Biochemist: The target is 8-oxo-dGTP diphosphatase from Sphingomonadales, with this sequence: MIPQLQFCANESLMEQTFPDEMTVAMQVVAAVIRDDAGRLLLQQRPAHKHHGGQWEFPGGKVEPGETHEFALAREIEEELGLSLDPACMSACAQAQEHSEAQARQIELHLYHCAAWTGVPEGREGQLWGWFSMEEAAALRMPPMDRQFFADLAT

The starting minibinder has this sequence: QPISYDAQRAAWELEQLYAHGEISEEEIPAGMKRLSRGMSPREKEQAVGYFLRRLERYLRRKAAQ

The two are predicted to dock like this:
Amino acid sequence: MIPQLQFCANESLMEQTFPDEMTVAMQVVAAVIRDDAGRLLLQQRPAHKHHGGQWEFPGGKVEPGETHEFALAREIEEELGLSLDPACMSACAQAQEHSEAQARQIELHLYHCAAWTGVPEGREGQLWGWFSMEEAAALRMPPMDRQFFADLAT
Amino acid sequence: QPISYDAQRAAWELEQLYAHGEISEEEIPAGMKRLSRGMSPREKEQAVGYFLRRLERYLRRKAAQ
């Protein structure tokens, strides 16, 4: 712990949390990240997980108190080591599905991320790559990611 | 419970500086003071709390490597 930060604010590390209820949709964010050639950054799910081996837009769950843009910036840095500017994100698409495994609704929100820096790396051991639209069309994707990709192609 | 945008941005910027080696651990308190200048006391508390949450995750990732 960094003692000087406690001087600035006396805030408990255990913030008030929302009730864990079956009716509250889980918020998930994902990014459309493009290189100079217009290729999409996609990553592969681990083979042993649900939809293993399938390619997806990178992202993750929104945490308590976070807005979507800061959650997305956090997830992308954690997974791929890129610095996304939260001020340069724009809504692209959204989808919902019911997760039987978690017995709750999932809301997936896709964002264009126009400003980013760094060189991607698979910080969680995942495969990743830059794919042209034609190359991405041939990839296996989870259903919501396939729909997002189709939306981008129109 | 929502964390203000400005508080989140201050925490994010400070993490960027630290994680990329632009400031040392000893410089973090001064960095937060600078980045939170002009915020209300509540927003400063949010910025510190959110930063600590992000820092804890960052340090866990480094320890697992």

Structural biologist: The structures and the effects of each replacement are all inferred from computational predictions rather than measured.

Biochemist: Does the binder replacement Q8W reduce binding to the target?

Structural biologist: Yes, it is predicted to reduce it sharply. Gln8, in the binder's first helix, rests against the target's Glu66 and Phe70 and hydrogen bonds to the backbone of Thr67. With tryptophan, no reliable binding arrangement emerges, perhaps because the bulky ring cannot reproduce that bond. The starting design remains the incumbent.

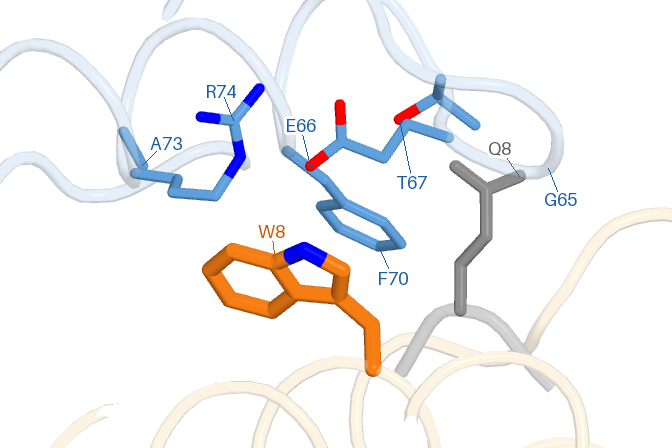
Q8W is shown with the old side chain in gray, the new one in orange and target residues, including Glu66, Thr67 and Phe70, in blue. Here and below, any dashes link polar atoms that lie close in one sampled model; only those that persist from model to model count as bonds in the text.

Biochemist: How does R9K change affinity for the target?

Structural biologist: It probably lowers it, by the prediction. Arg9, in the binder's first helix, lies against the target's Phe70 and forms a salt bridge with Asp85. Lysine keeps the Phe70 contact but loses the bridge. Elsewhere, binder Gln8 gains a hydrogen bond to the backbone of target Gly65, and binder Arg61 nears the like charge of target Arg123. Positive charge alone seems insufficient at position 9.

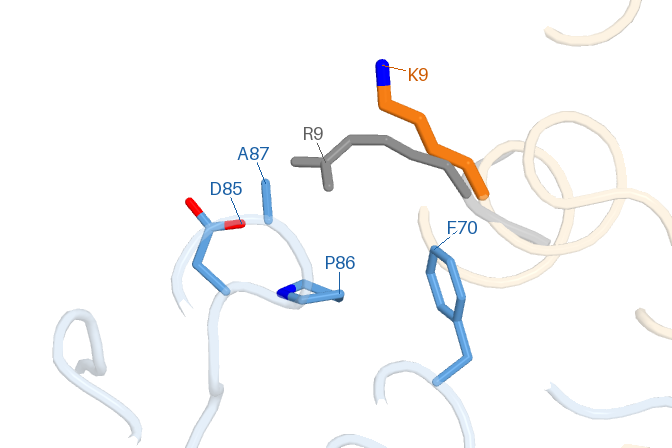
R9K is shown with target Phe70, Asp85 and Pro86.

Biochemist: Is Q8Y favourable or unfavourable for binding?

Structural biologist: Strongly unfavourable, as modelled. This candidate cannot be placed on the target with confidence. Like tryptophan, tyrosine puts a rigid ring where glutamine's amide meets the target's Thr67 backbone, and it probably fits that site poorly.

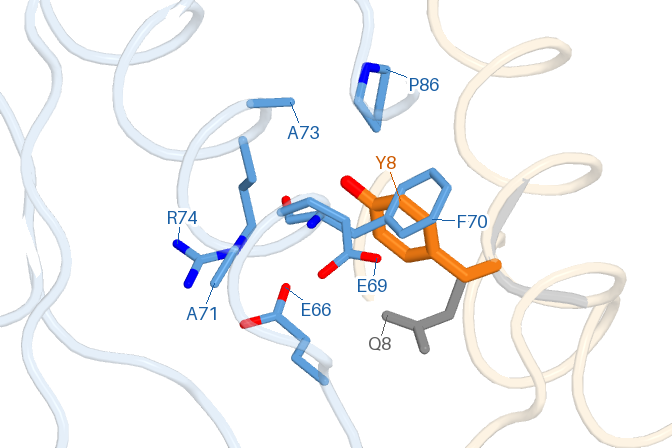
Q8Y is laid onto the incumbent's pose, near target Glu66, Glu69 and Phe70.

Biochemist: Does M32K reduce binding?

Structural biologist: Yes, predicted binding falls steeply. Met32, in the binder's second helix, has no consistent target contact, yet lysine leaves the docking uncertain. The contacts don't explain this, though a charge in place of a hydrophobic side chain might disturb the binder's own fold.

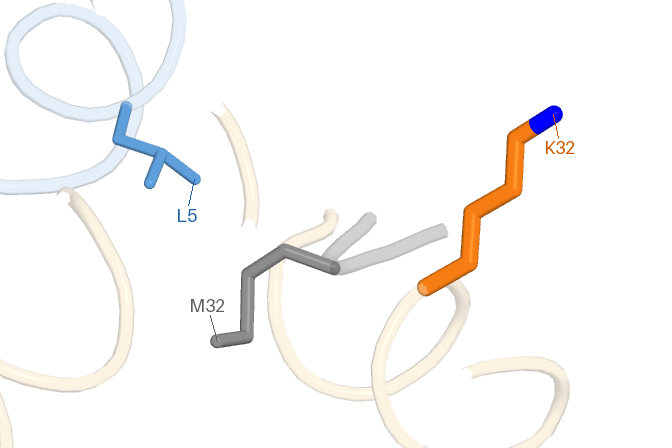
M32K is laid onto the incumbent's pose, with target Leu5.

Biochemist: What does E45M do to affinity?

Structural biologist: Predicted affinity stays about the same, so the incumbent stands. Neither glutamate nor methionine steadily touches the target from this spot in the third helix. Binder Arg61 again approaches target Arg123, with no evident cost.

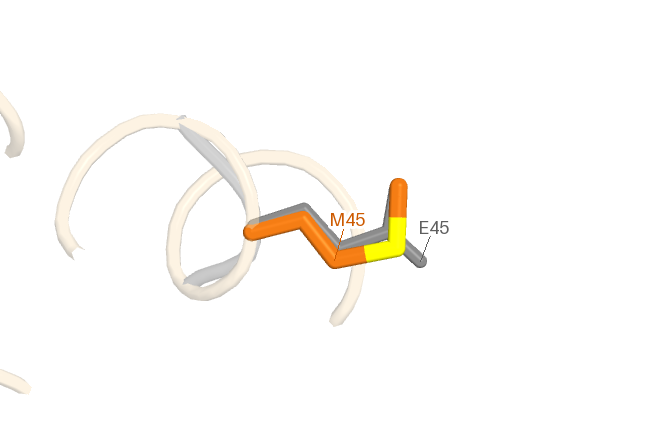
E45M is shown with the old binder laid onto the new pose and no target residue close enough to draw.

Biochemist: Is W12V favourable or unfavourable?

Structural biologist: The prediction is very unfavourable. Trp12, in the binder's first helix, spreads across the target's Phe70, Asp85 and Pro86. Valine gives no dependable complex, probably because its small, branched side chain cannot cover the surface offered by the phenylalanine and proline rings.

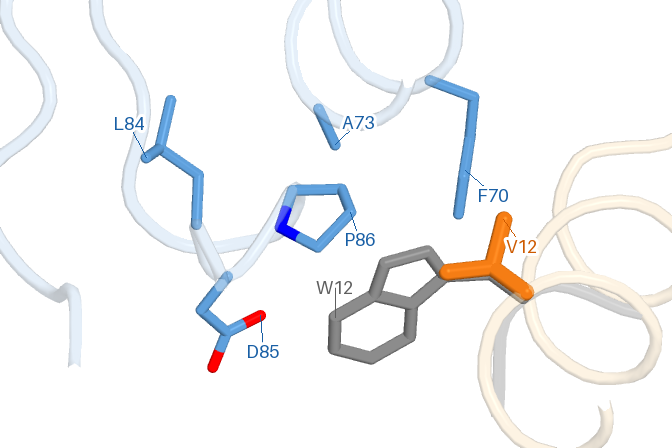
W12V is laid onto the incumbent's pose, beside target Phe70, Asp85 and Pro86.

Biochemist: Does R9N weaken binding?

Structural biologist: Yes, it is expected to weaken it greatly, and the binder's placement becomes uncertain. Asparagine is short and neutral, so it presumably offers neither arginine's reach along target Phe70 nor its attraction to target Asp85. Lysine, long and charged, costs less.

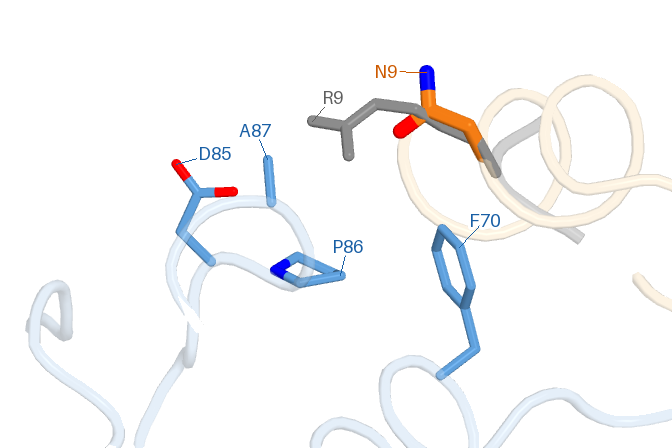
R9N is shown beside target Phe70, Asp85 and Pro86.

Biochemist: How does E25A affect affinity?

Structural biologist: It probably leaves it unchanged, according to the prediction. Position 25, in the binder's second helix, makes no lasting target contact with either side chain. Binder Arg61 again sits near target Arg123, and the starting design stays the incumbent.

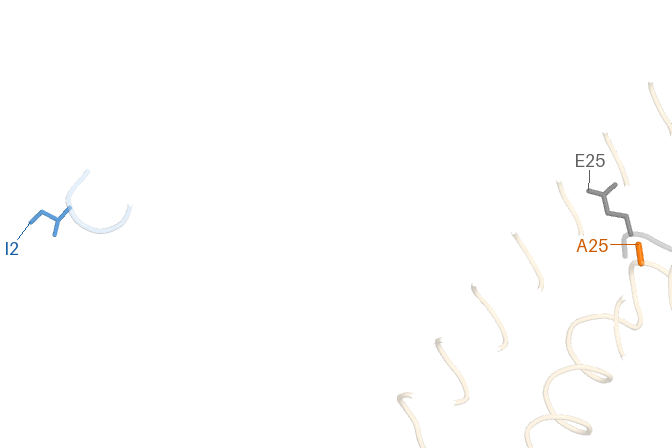
E25A is shown with target Ile2.

Biochemist: Would you call Q8R favourable or unfavourable?

Structural biologist: Strongly unfavourable in the prediction, with no trustworthy bound arrangement. Arginine can donate hydrogen bonds and might seem a good partner for the target's Glu66, but like the aromatics it is larger than glutamine. I infer that the fit against the target's Thr67 backbone matters more than charge.

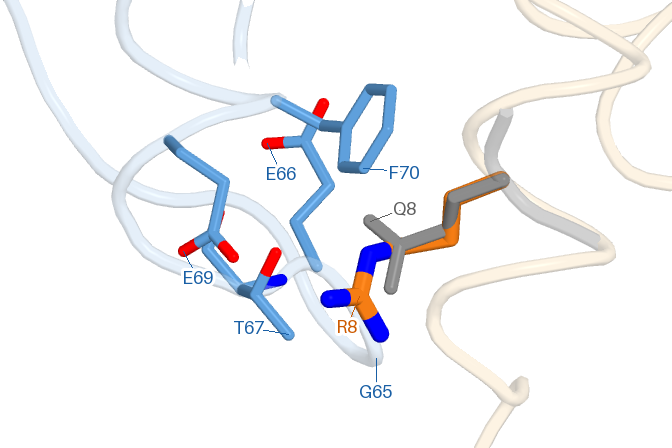
Q8R is laid onto the incumbent's pose, near target Glu66, Thr67 and Phe70.

Biochemist: Does W12Y reduce binding?

Structural biologist: Yes, modelled binding drops. Tyrosine keeps tryptophan's contacts with target Phe70 and Pro86, loses Asp85, and adds packing against Ala73 and a hydrogen bond to the Leu84 backbone as the binder shifts. It fares better than valine, suggesting that a smaller aromatic ring does part of tryptophan's job.

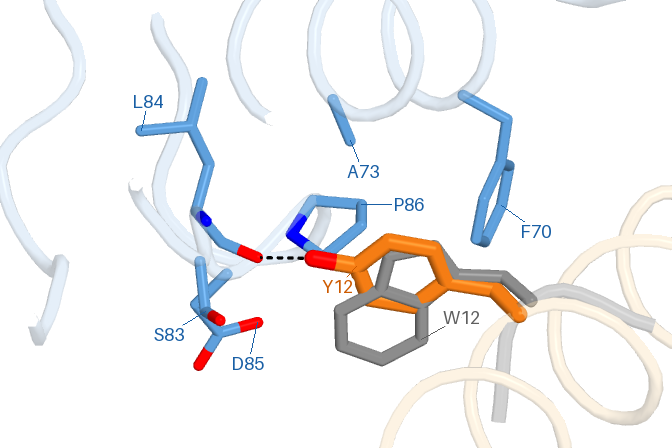
W12Y is shown among target Phe70, Ala73, Leu84 and Pro86.

Biochemist: How does M39L change affinity?

Structural biologist: It is predicted to raise it, and this candidate becomes the incumbent. Position 39 lies in a binder loop, where neither methionine nor leucine steadily meets the target, so the contacts don't explain the gain. The less flexible leucine might help settle the binder's own structure.

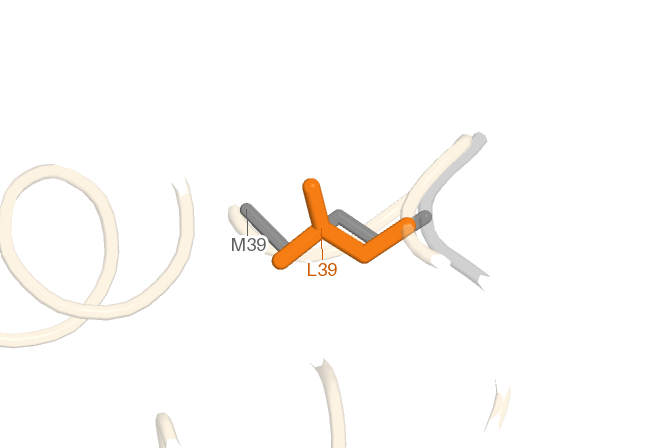
M39L is shown with no target residue close enough to draw.

Biochemist: With M39L carried forward, is Q16N favourable or unfavourable?

Structural biologist: Unfavourable, as computed. Gln16, in the binder's first helix, hydrogen bonds to the target's Glu77 and Ser83, whereas asparagine only grazes Ser83. It carries the same amide on a chain one carbon shorter, so lost reach is the likely cause.

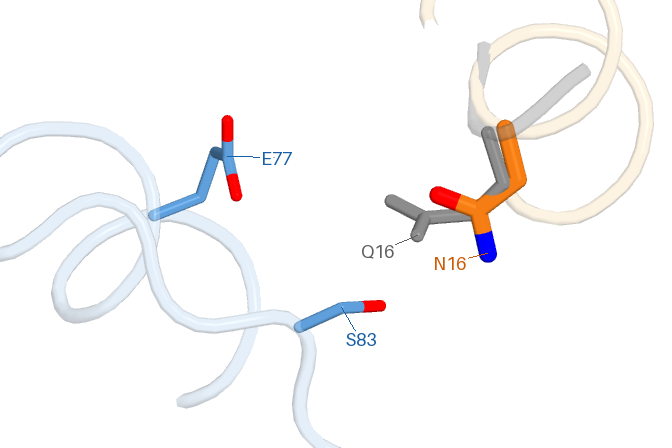
Q16N is shown with target Glu77 and Ser83.

Biochemist: Does E15F reduce binding?

Structural biologist: No, it increases predicted binding. Glu15, in the binder's first helix, puts a negative charge close to the target's Glu77. Phenylalanine removes that charge and only brushes Glu77. Relief of repulsion seems a likelier reason than new packing, though this candidate cannot separate the two. The incumbent now carries M39L+E15F.

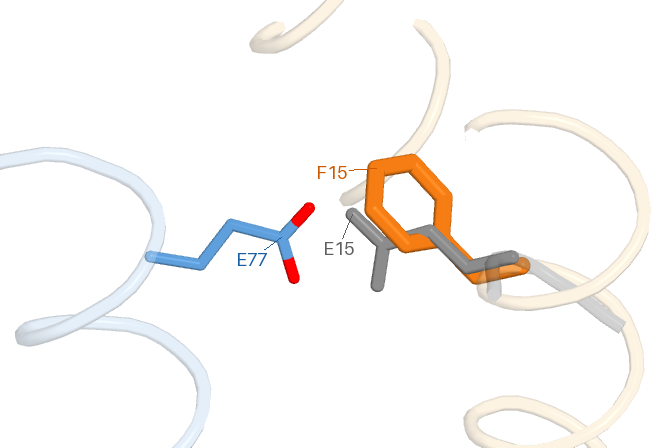
E15F is shown beside target Glu77.

Biochemist: What does Q16D do to affinity?

Structural biologist: It is expected to lower it substantially. Aspartate keeps the hydrogen bond to target Ser83 but loses the one to Glu77. Binder His20 loses its bond to target Ser83, and binder Arg61 leaves target Glu78 for a salt bridge with Glu77. Aspartate is as short as asparagine and adds negative charge by an acidic surface, which may explain the heavier penalty.

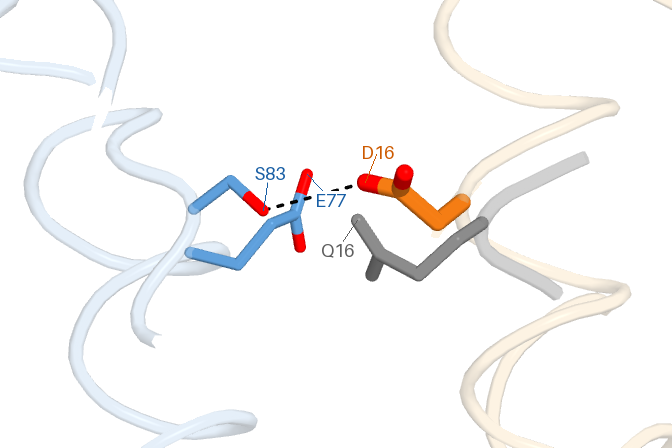
Q16D is shown with target Glu77 and Ser83.

Biochemist: Is R9F favourable or unfavourable for binding?

Structural biologist: Markedly unfavourable, by the prediction. In this incumbent, binder Arg9 lies against target Phe70 without a steady bridge to Asp85. Phenylalanine also meets Phe70, and binder Phe15 gains packing against target Glu77, so the contacts don't account for the loss. Arginine's charge may matter near this acidic surface even without a fixed partner.

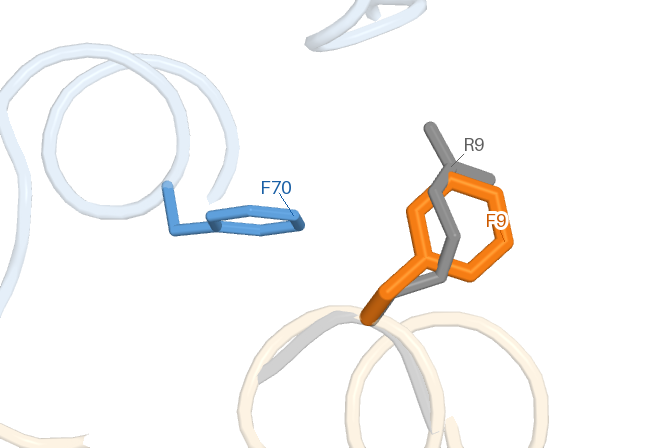
R9F is shown with target Phe70, with the old binder laid onto the new pose.

Biochemist: Does R57K reduce binding?

Structural biologist: No, predicted binding holds, though the incumbent stays. Arg57, in the binder's third helix, forms salt bridges with the target's Glu63 and Glu78, near the like charge of Arg74. Lysine reproduces that arrangement, so either cation seems to serve. Binder Arg61 loses its bridge to target Glu78 without apparent cost.

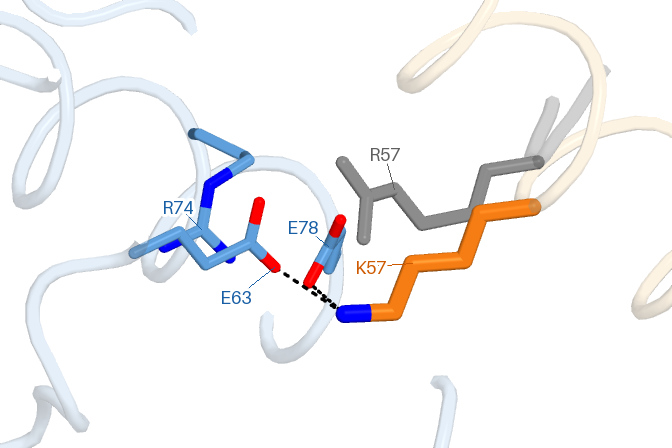
R57K is shown among target Glu63, Arg74 and Glu78.

Biochemist: How does R61L change affinity?

Structural biologist: It probably leaves it unchanged, as modelled, and is not carried forward. Arg61, in the binder's third helix, both leans on target Glu78 and forms a salt bridge with it. Leucine keeps only the packing, which again suggests that this bridge is dispensable.

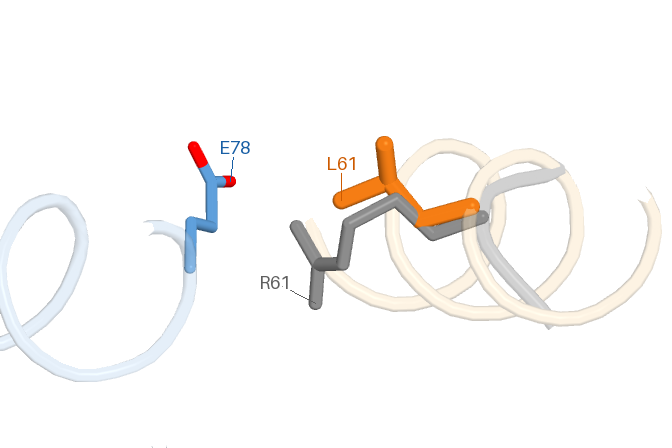
R61L is shown beside target Glu78.

Biochemist: Is R57L favourable or unfavourable?

Structural biologist: The prediction is strongly unfavourable. Leucine loses the salt bridges to target Glu63 and Glu78 and scarcely reaches Glu78, while binder Arg61 also loses its bridge. Since lysine is tolerated despite that same change at Arg61, the missing positive charge at position 57 is the likely cause.

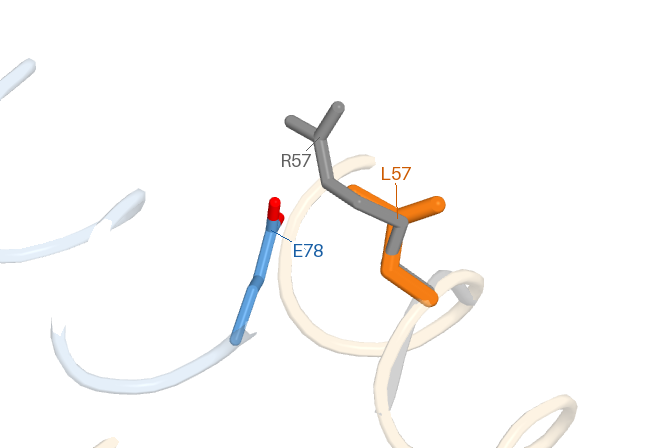
R57L is shown with target Glu78, with the old binder laid onto the new pose.

Biochemist: Does R9I reduce binding?

Structural biologist: Yes, computed binding falls sharply. Where arginine lies along target Phe70, isoleucine yields no convincing placement. Asparagine, phenylalanine and isoleucine all cost more than lysine, which points to a need for a long, positively charged side chain.

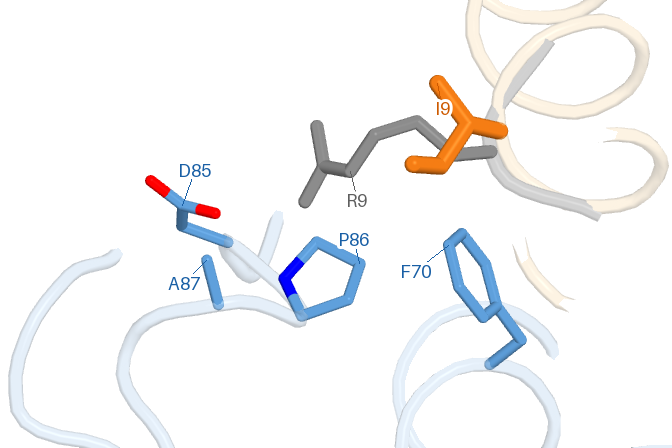
R9I is shown near target Phe70, Asp85 and Pro86.

Biochemist: Which design is best overall?

Structural biologist: The one carrying M39L+E15F, which has a confidently modelled interface and is predicted to bind far better than the start. Its sequence is: QPISYDAQRAAWELFQLYAHGEISEEEIPAGMKRLSRGLSPREKEQAVGYFLRRLERYLRRKAAQ

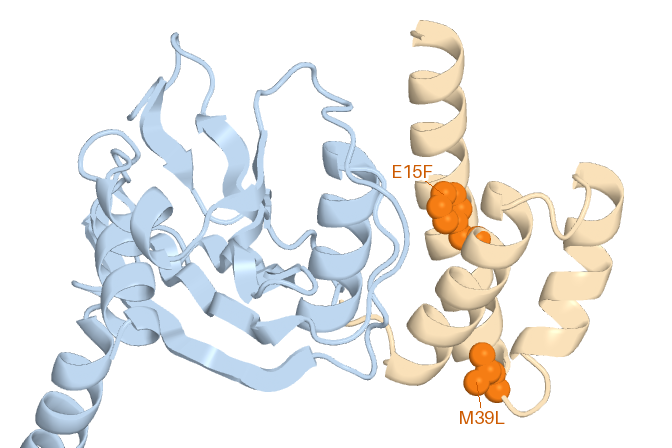
The whole final complex is shown with the target in pale blue, the binder in pale orange and the side chains changed by M39L+E15F as orange spheres.

Biochemist: What does this target want from a binder?

Structural biologist: The predictions favour a binder that covers the target's Phe70 and complements the acidic surface around it. The binder's Tyr5, Gln8, Arg9 and Trp12 gather on that ring. Glutamine suits position 8, where it bonds to the target's Thr67 backbone, arginine suits position 9, and tryptophan suits position 12, where it also covers target Pro86. Position 16 favours glutamine's reach to target Glu77 and Ser83, and position 57 favours arginine or lysine for target Glu63 and Glu78. Position 61 accepts leucine as well as arginine.

The binder's Ile3, His20, Tyr50 and Arg54 meet the target's Gly65, Ser83, Glu66 and Arg74 respectively, but their preferences, like those of binder Tyr5, are untested.

The predictions also favour phenylalanine over glutamate at binder position 15 and, away from the interface, leucine at 39. They argue against larger side chains at 8, uncharged ones at 9 or 57, smaller ones at 12 or 16, lysine at 32, and negative charge facing the target's Glu77.